Student: How does a binder grip a surface that is crowded with positive charge yet also exposes large aromatic rings? That is the problem at this site on a DUF3263 domain-containing protein from Actinorhabdospora filicis.

The target is: MSLSPLELSVLRFEKAWWKRPGVKEQKIREVFGWTLTQYYQRLNALVERPEAMAAEPRVVRRLQRMRARRMYWQ

The starting design, a 79-residue minibinder, is: SKKEVEALKRIGEMVLDPKTSVEEIAKEIKKEFGLKESAEKDILEFLKEAKKMKSEREVFDYLNEKILKILEKEEEEAQ

Tutor: Arginines and lysines offer salt bridges at their tips and nonpolar contact along their stems, while tryptophans offer broad faces and a hydrogen-bond donor. The binder lays helix 4 across the site, with helix 3 beside target W17 and helix 1 near target R69 and W73. All the structures and binding effects we discuss come from computer prediction, not from experiments. Each variant is compared with the working design, the best one up to that point.

Student: Does K9I move binding up, down, or leave it flat?

Tutor: Down, and steeply, in the prediction. Binder K9, in helix 1, rests against target W73, but with isoleucine no reliable complex emerges. A short, branched side chain may be a poor substitute for flexible lysine, though there is no trustworthy structure to check that against. We keep lysine.

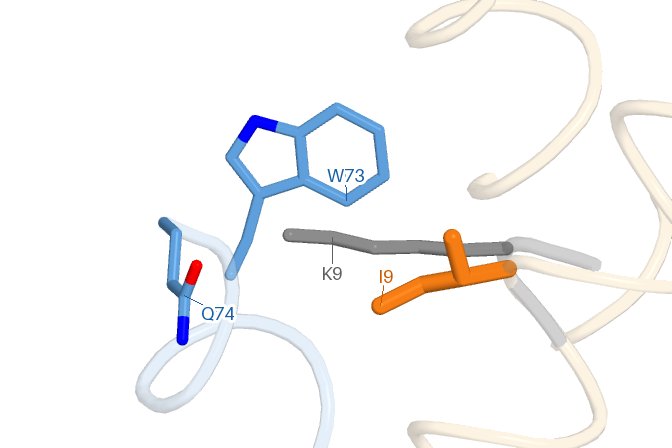
K9I laid onto the earlier pose near target W73 and Q74, with the old side chain gray, the new one orange and target residues blue. In every panel, a dashed line is a polar contact in that particular model; the description keeps to bonds found in a majority of the models.

Student: Is F60L a gain, a loss, or a wash?

Tutor: A large predicted gain. In helix 4, binder F60 lies against target R69 and W73, whereas leucine touches only W73. That tryptophan changes partners: it leaves binder K9, E56 and R57, meets L8 and N64, and forms a hydrogen bond with D61. I infer that the smaller side chain lets the ring settle more favorably. This becomes the working design.

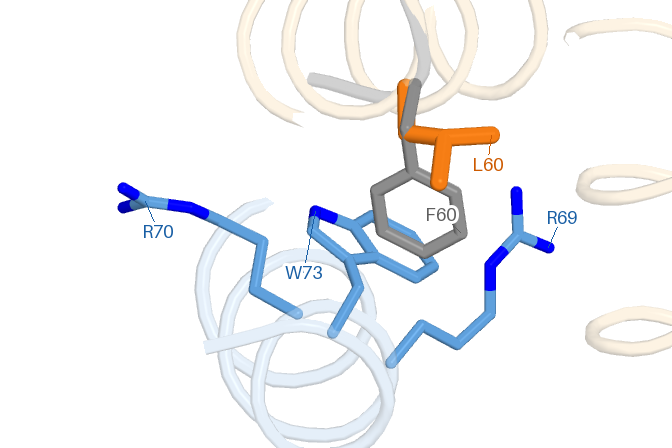
F60L with target R69, R70 and W73.

Student: Is the Y62F variant a stronger binder than the working design?

Tutor: No, it is predicted to be about equivalent. Binder position 62, in helix 4, sits against target P21 with either ring. Aromatic faces pair well with proline, and the hydroxyl appears to make little difference here. Tyrosine stays.

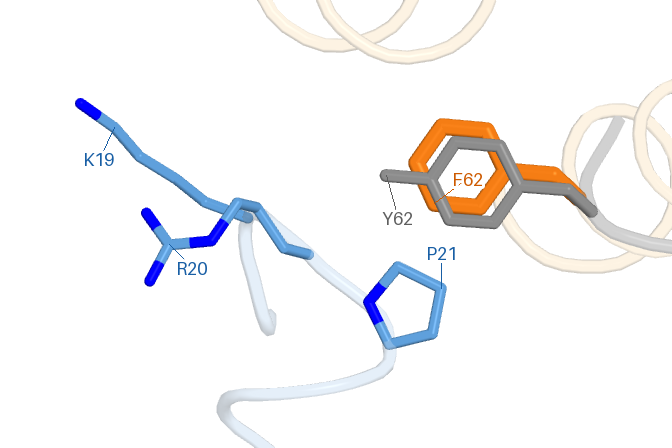
Y62F with target K19, R20 and P21.

Student: What happens to affinity when E45A is introduced?

Tutor: Predicted affinity holds roughly steady. Binder E45, in helix 3, lies along target K19 and makes a salt bridge with it. Alanine has no lasting contact, and binder D42 also slips off target W17. The bridge may be worth little because water competes for both charges. The mutation is not adopted.

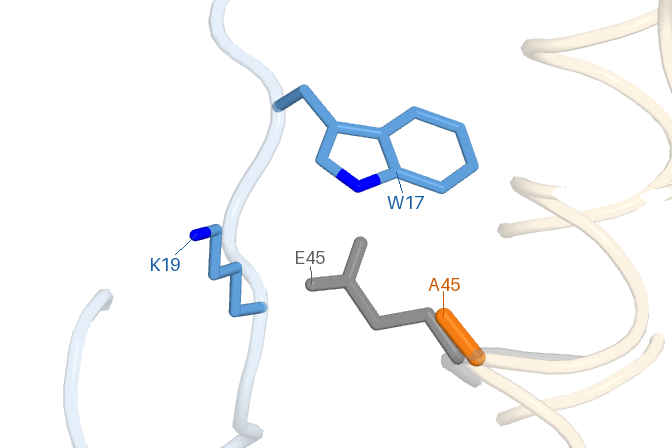
E45A with target W17 and K19.

Student: Is binding gained or reduced with E49N?

Tutor: Reduced, according to the model. In helix 3, both glutamate and asparagine touch target R20. Binder M53 picks up target P21 and binder Y62 picks up target K19, while binder E45 stops leaning on that lysine. Asparagine is shorter and uncharged, and either difference could matter beside an arginine. We retain E49.

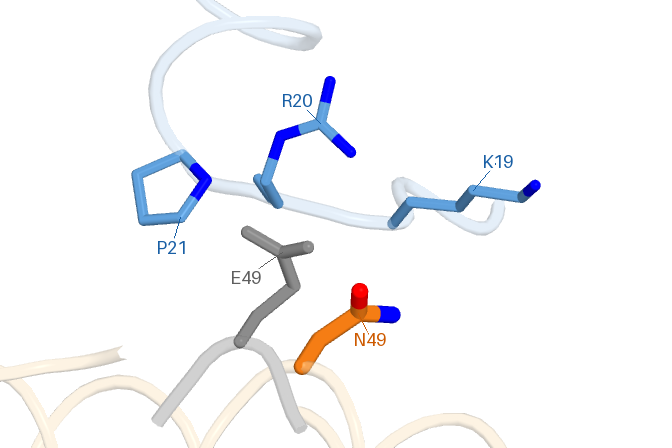
E49N with target K19, R20 and P21.

Student: Up, down, or flat for E72I?

Tutor: Far down, as computed. Binder E72, late in helix 4, nestles against target R58 and R62 and forms a salt bridge with R62. With isoleucine, the binder cannot be placed with any confidence. Two neighboring arginines plausibly need a countercharge that a hydrocarbon cannot supply, so glutamate remains.

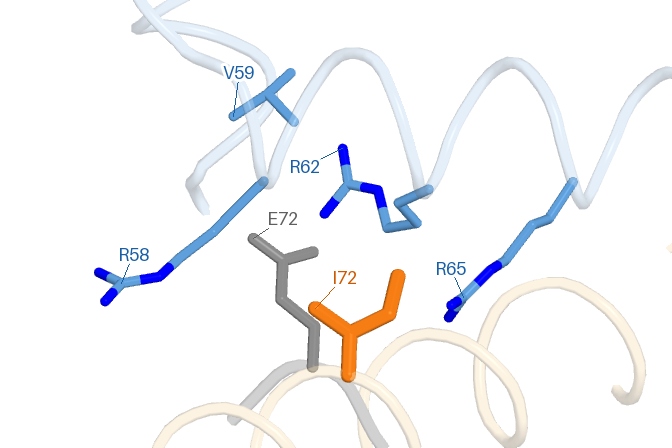
E72I with target R58, V59, R62 and R65.

Student: A quick check on D42I: gain, loss, or wash?

Tutor: A predicted loss. Binder D42, in helix 3, touches target W17, and so does isoleucine. Binder M53 gains target P21, while binder E45 gives up its packing on target K19. Those shifts don't clearly explain the result, but a greasier neighbor for tryptophan is not automatically better. Aspartate stays.

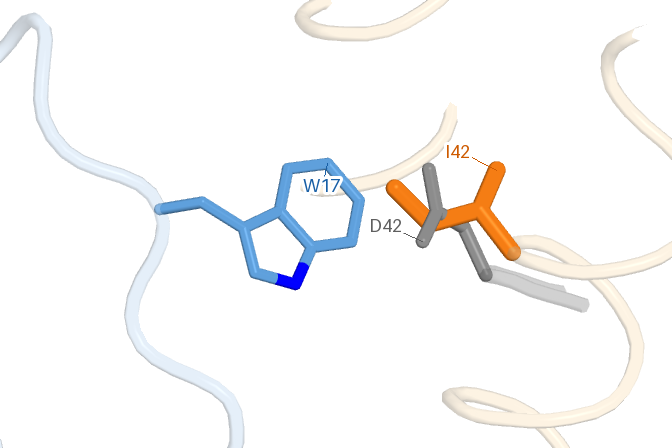
D42I with target W17.

Student: Does N64Y bind more strongly than the working design?

Tutor: No, it is expected to be much weaker. Binder N64, in helix 4, fits among target M66, R69 and W73, hydrogen bonding to R69 and the backbone of M66. Tyrosine yields no dependable binding arrangement. Its ring is probably too big for this space and unable to reproduce the amide's bonds. We keep asparagine.

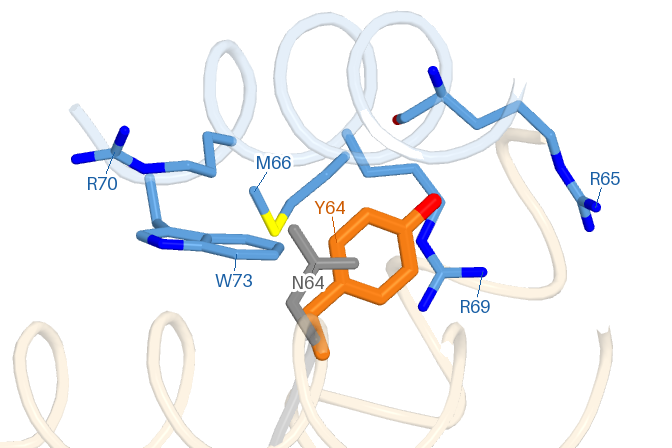
N64Y laid onto the earlier pose among target R65, M66, R69, R70 and W73.

Student: What does E49D do to affinity?

Tutor: Modelled affinity falls. Aspartate keeps the contact with target R20 and adds a salt bridge, while binder K66 and K69 gain hydrogen bonds to the target backbone at K19 and K15, respectively. However, binder D42 and F46 both lose target W17. Since asparagine also does worse, glutamate's length may matter, and charge alone is not enough. E49 stays.

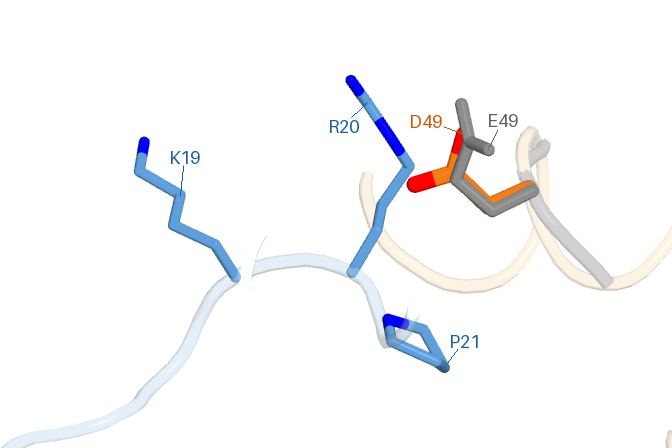
E49D with target K19, R20 and P21.

Student: With F33Q, is binding gained or reduced?

Tutor: Gained, the model says. Binder F33, in helix 2, only grazes target R69, and glutamine makes no persistent contact with the target. Elsewhere, binder V5 comes to rest on target W73. The benefit may be indirect, through a small adjustment of helix 1, but the contacts leave the cause open. F33Q joins F60L in the working design.

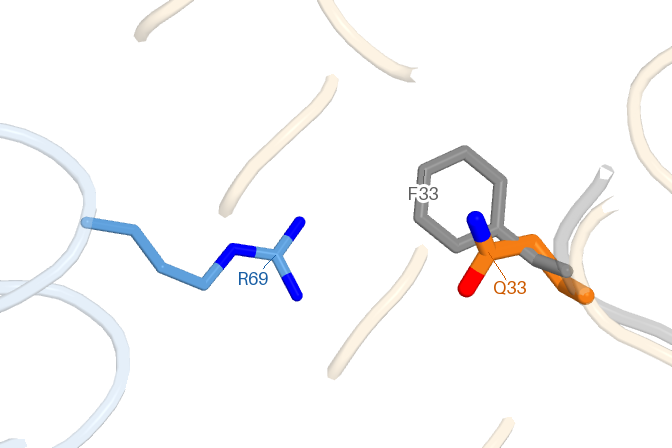
F33Q with target R69.

Student: Which way does K2R take binding: up, down, or flat?

Tutor: Down, in the prediction. In the working design, binder K2 at the start of helix 1 lies against target Y72, and arginine fails to hold that contact. The charge is the same, so the difference presumably lies in how the side chain's shape suits the ring. Lysine is retained.

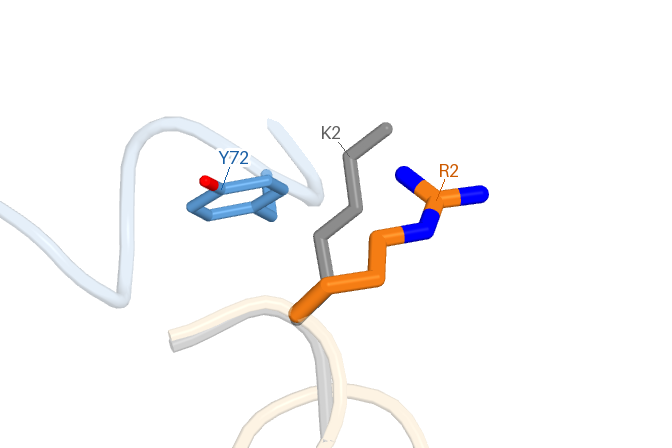
K2R with target Y72.

Student: Would you call D61N a gain, a loss, or a wash?

Tutor: A large computed loss. Binder D61, in helix 4, makes both a salt bridge with target R70 and a hydrogen bond with target W73. Asparagine touches W73 but makes neither bond. Because the two side chains are nearly the same size, this points to the carboxylate itself. We keep D61.

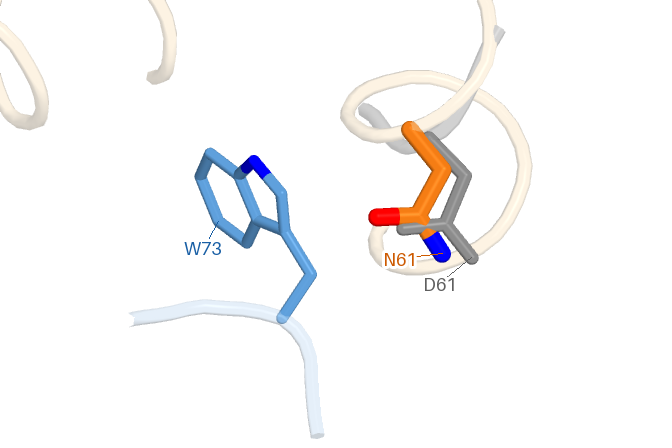
D61N with target W73, the old binder laid onto the new pose.

Student: Is Y62F stronger than the working design, now that it carries F33Q?

Tutor: Yes, stronger by prediction. Here binder Y62 touches target P21 and hydrogen bonds to the backbone of target K19. Phenylalanine gives up that bond but lies against both R20 and P21. The wider packing may outweigh the hydroxyl's contribution. The same mutation was neutral earlier, so its value seems to depend on the rest of the binder. Y62F is carried forward.

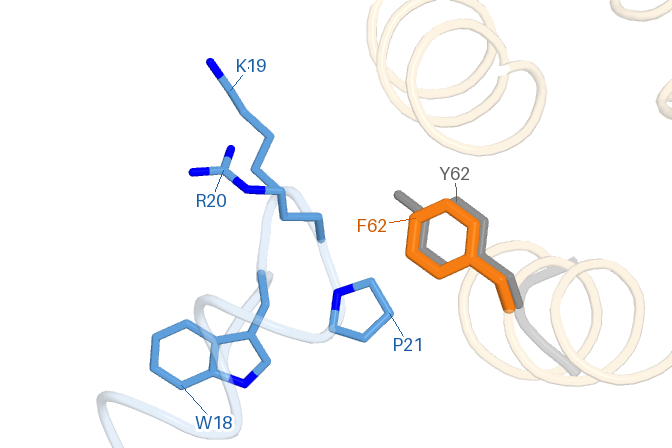
Y62F with target W18, K19, R20 and P21.

Student: What happens to affinity with L8S?

Tutor: Expected affinity falls sharply. Binder L8, in helix 1, packs against target W73, which serine scarcely reaches. Binder D61 loses its hydrogen bond to that tryptophan, and binder V5 and D42 lose target R69 and W17, respectively. Leucine's nonpolar bulk likely helps hold W73 in position, so it stays.

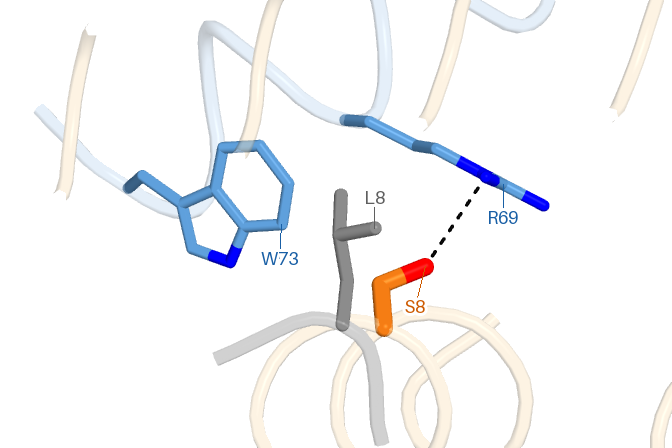
L8S with target R69 and W73.

Student: Is binding gained or reduced by L60Y?

Tutor: Greatly reduced, as modelled. Like leucine, tyrosine touches target W73, and it adds packing on target R69 and a hydrogen bond to its backbone. Yet W73 returns to binder K9, E56 and R57, losing L8, N64 and the D61 hydrogen bond. This resembles the starting arrangement with phenylalanine, suggesting that a ring here keeps W73 from its better seat. Leucine remains.

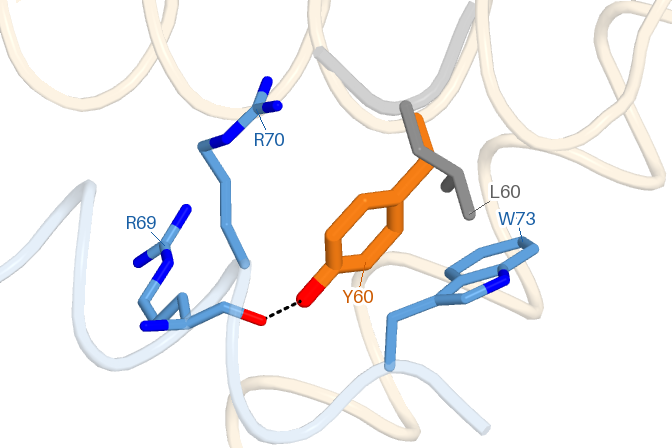
L60Y with target R69, R70 and W73.

Student: And E75G: up, down, or flat?

Tutor: The prediction goes a long way down. Binder E75, near the end of helix 4, only brushes target R58, yet glycine leaves no credible model of the complex. So faint a contact hardly explains that. Glycine may loosen the helix that presents E72 and E76, and it also removes a negative charge near the target's arginines. We keep glutamate.

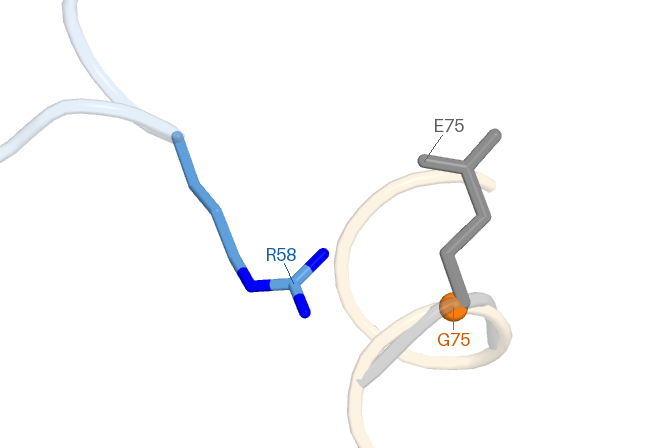
E75G laid onto the earlier pose beside target R58.

Student: Does F46V come out as a gain, a loss, or a wash?

Tutor: A heavy predicted loss. Binder F46, in helix 3, packs against target W17. Valine still touches that ring, but binder D42 no longer does. Valine offers much less surface and suits helices less well, so a surviving contact need not be an equally good one. Phenylalanine stays.

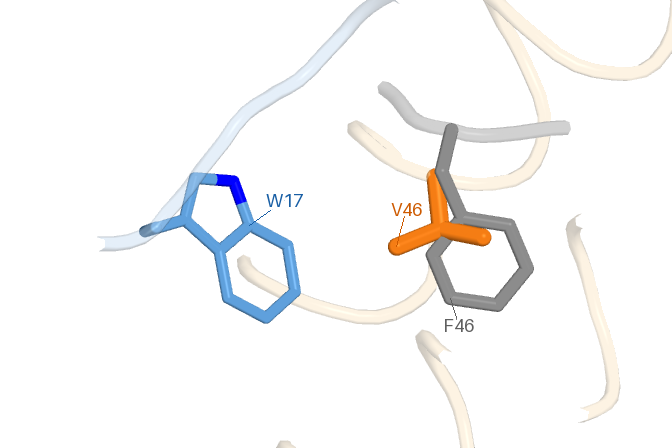
F46V with target W17.

Student: Is L60R a stronger binder than the working design?

Tutor: No, it is computed to be far weaker. Arginine still touches target W73, but binder D61 loses its hydrogen bond to that residue and binder D42 loses target W17. Like the two aromatic residues at this position, arginine is larger than leucine and may displace W73. It also brings positive charge to an arginine-rich patch. We retain leucine.

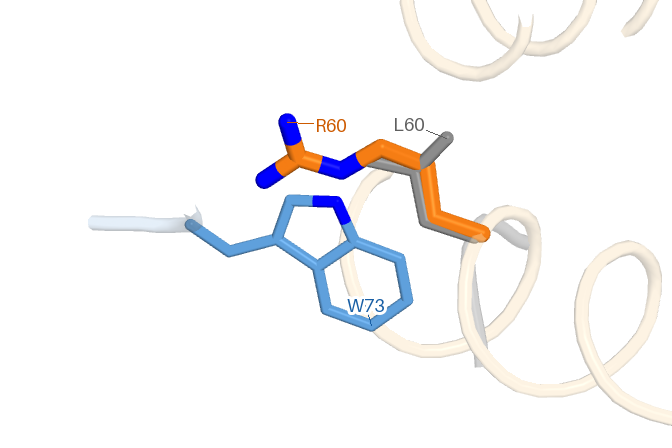
L60R with target W73.

Student: Which design comes out best overall?

Tutor: The one carrying F33Q/F60L/Y62F. It is predicted to bind far better than the starting design, with a confidently modelled interface.

Its sequence is: SKKEVEALKRIGEMVLDPKTSVEEIAKEIKKEQGLKESAEKDILEFLKEAKKMKSEREVLDFLNEKILKILEKEEEEAQ

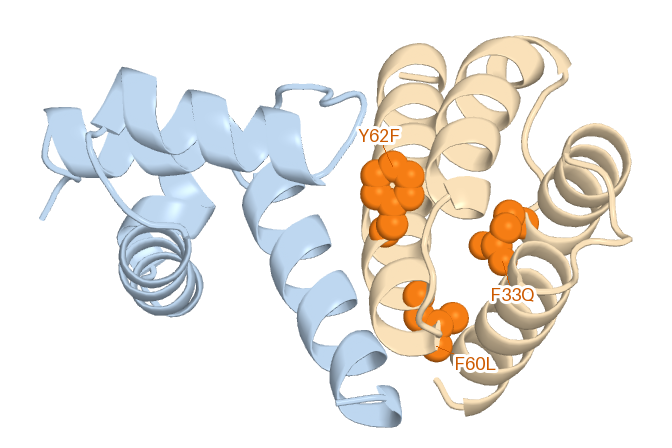
The whole final complex, with the target pale blue, the binder pale orange and side chains that differ from the start as orange spheres.

Student: So what does this target want from a binder?

Tutor: The predictions favor a close fit around both tryptophans. For target W73, that means leucines at binder positions 8 and 60, aspartate at 61 to engage it along with target R70, and the small amide of N64 bonding to target M66 and R69. For target W17, they favor the broad ring of binder F46. Binder K66, K69 and I70 also touch W17, and L68 lies along the target's helix, though no variant tests them.

They also favor glutamate at binder position 72, facing target R58 and R62, and at 49 and 75, with lysines kept at 2 and 9 and aspartate at 42. Glutamine is preferred to phenylalanine at 33, and with it in place, phenylalanine at 62 suits target R20 and P21.

What they disfavor is a ring or an arginine at binder position 60, bulk at 64, shrinking 8 or 46, neutralizing 61 or 72, and glycine at 75. Judge each new bond by what it displaces: the E45 salt bridge appears dispensable, and the bonds added by E49D and L60Y come with disturbed tryptophan contacts and weaker predicted binding.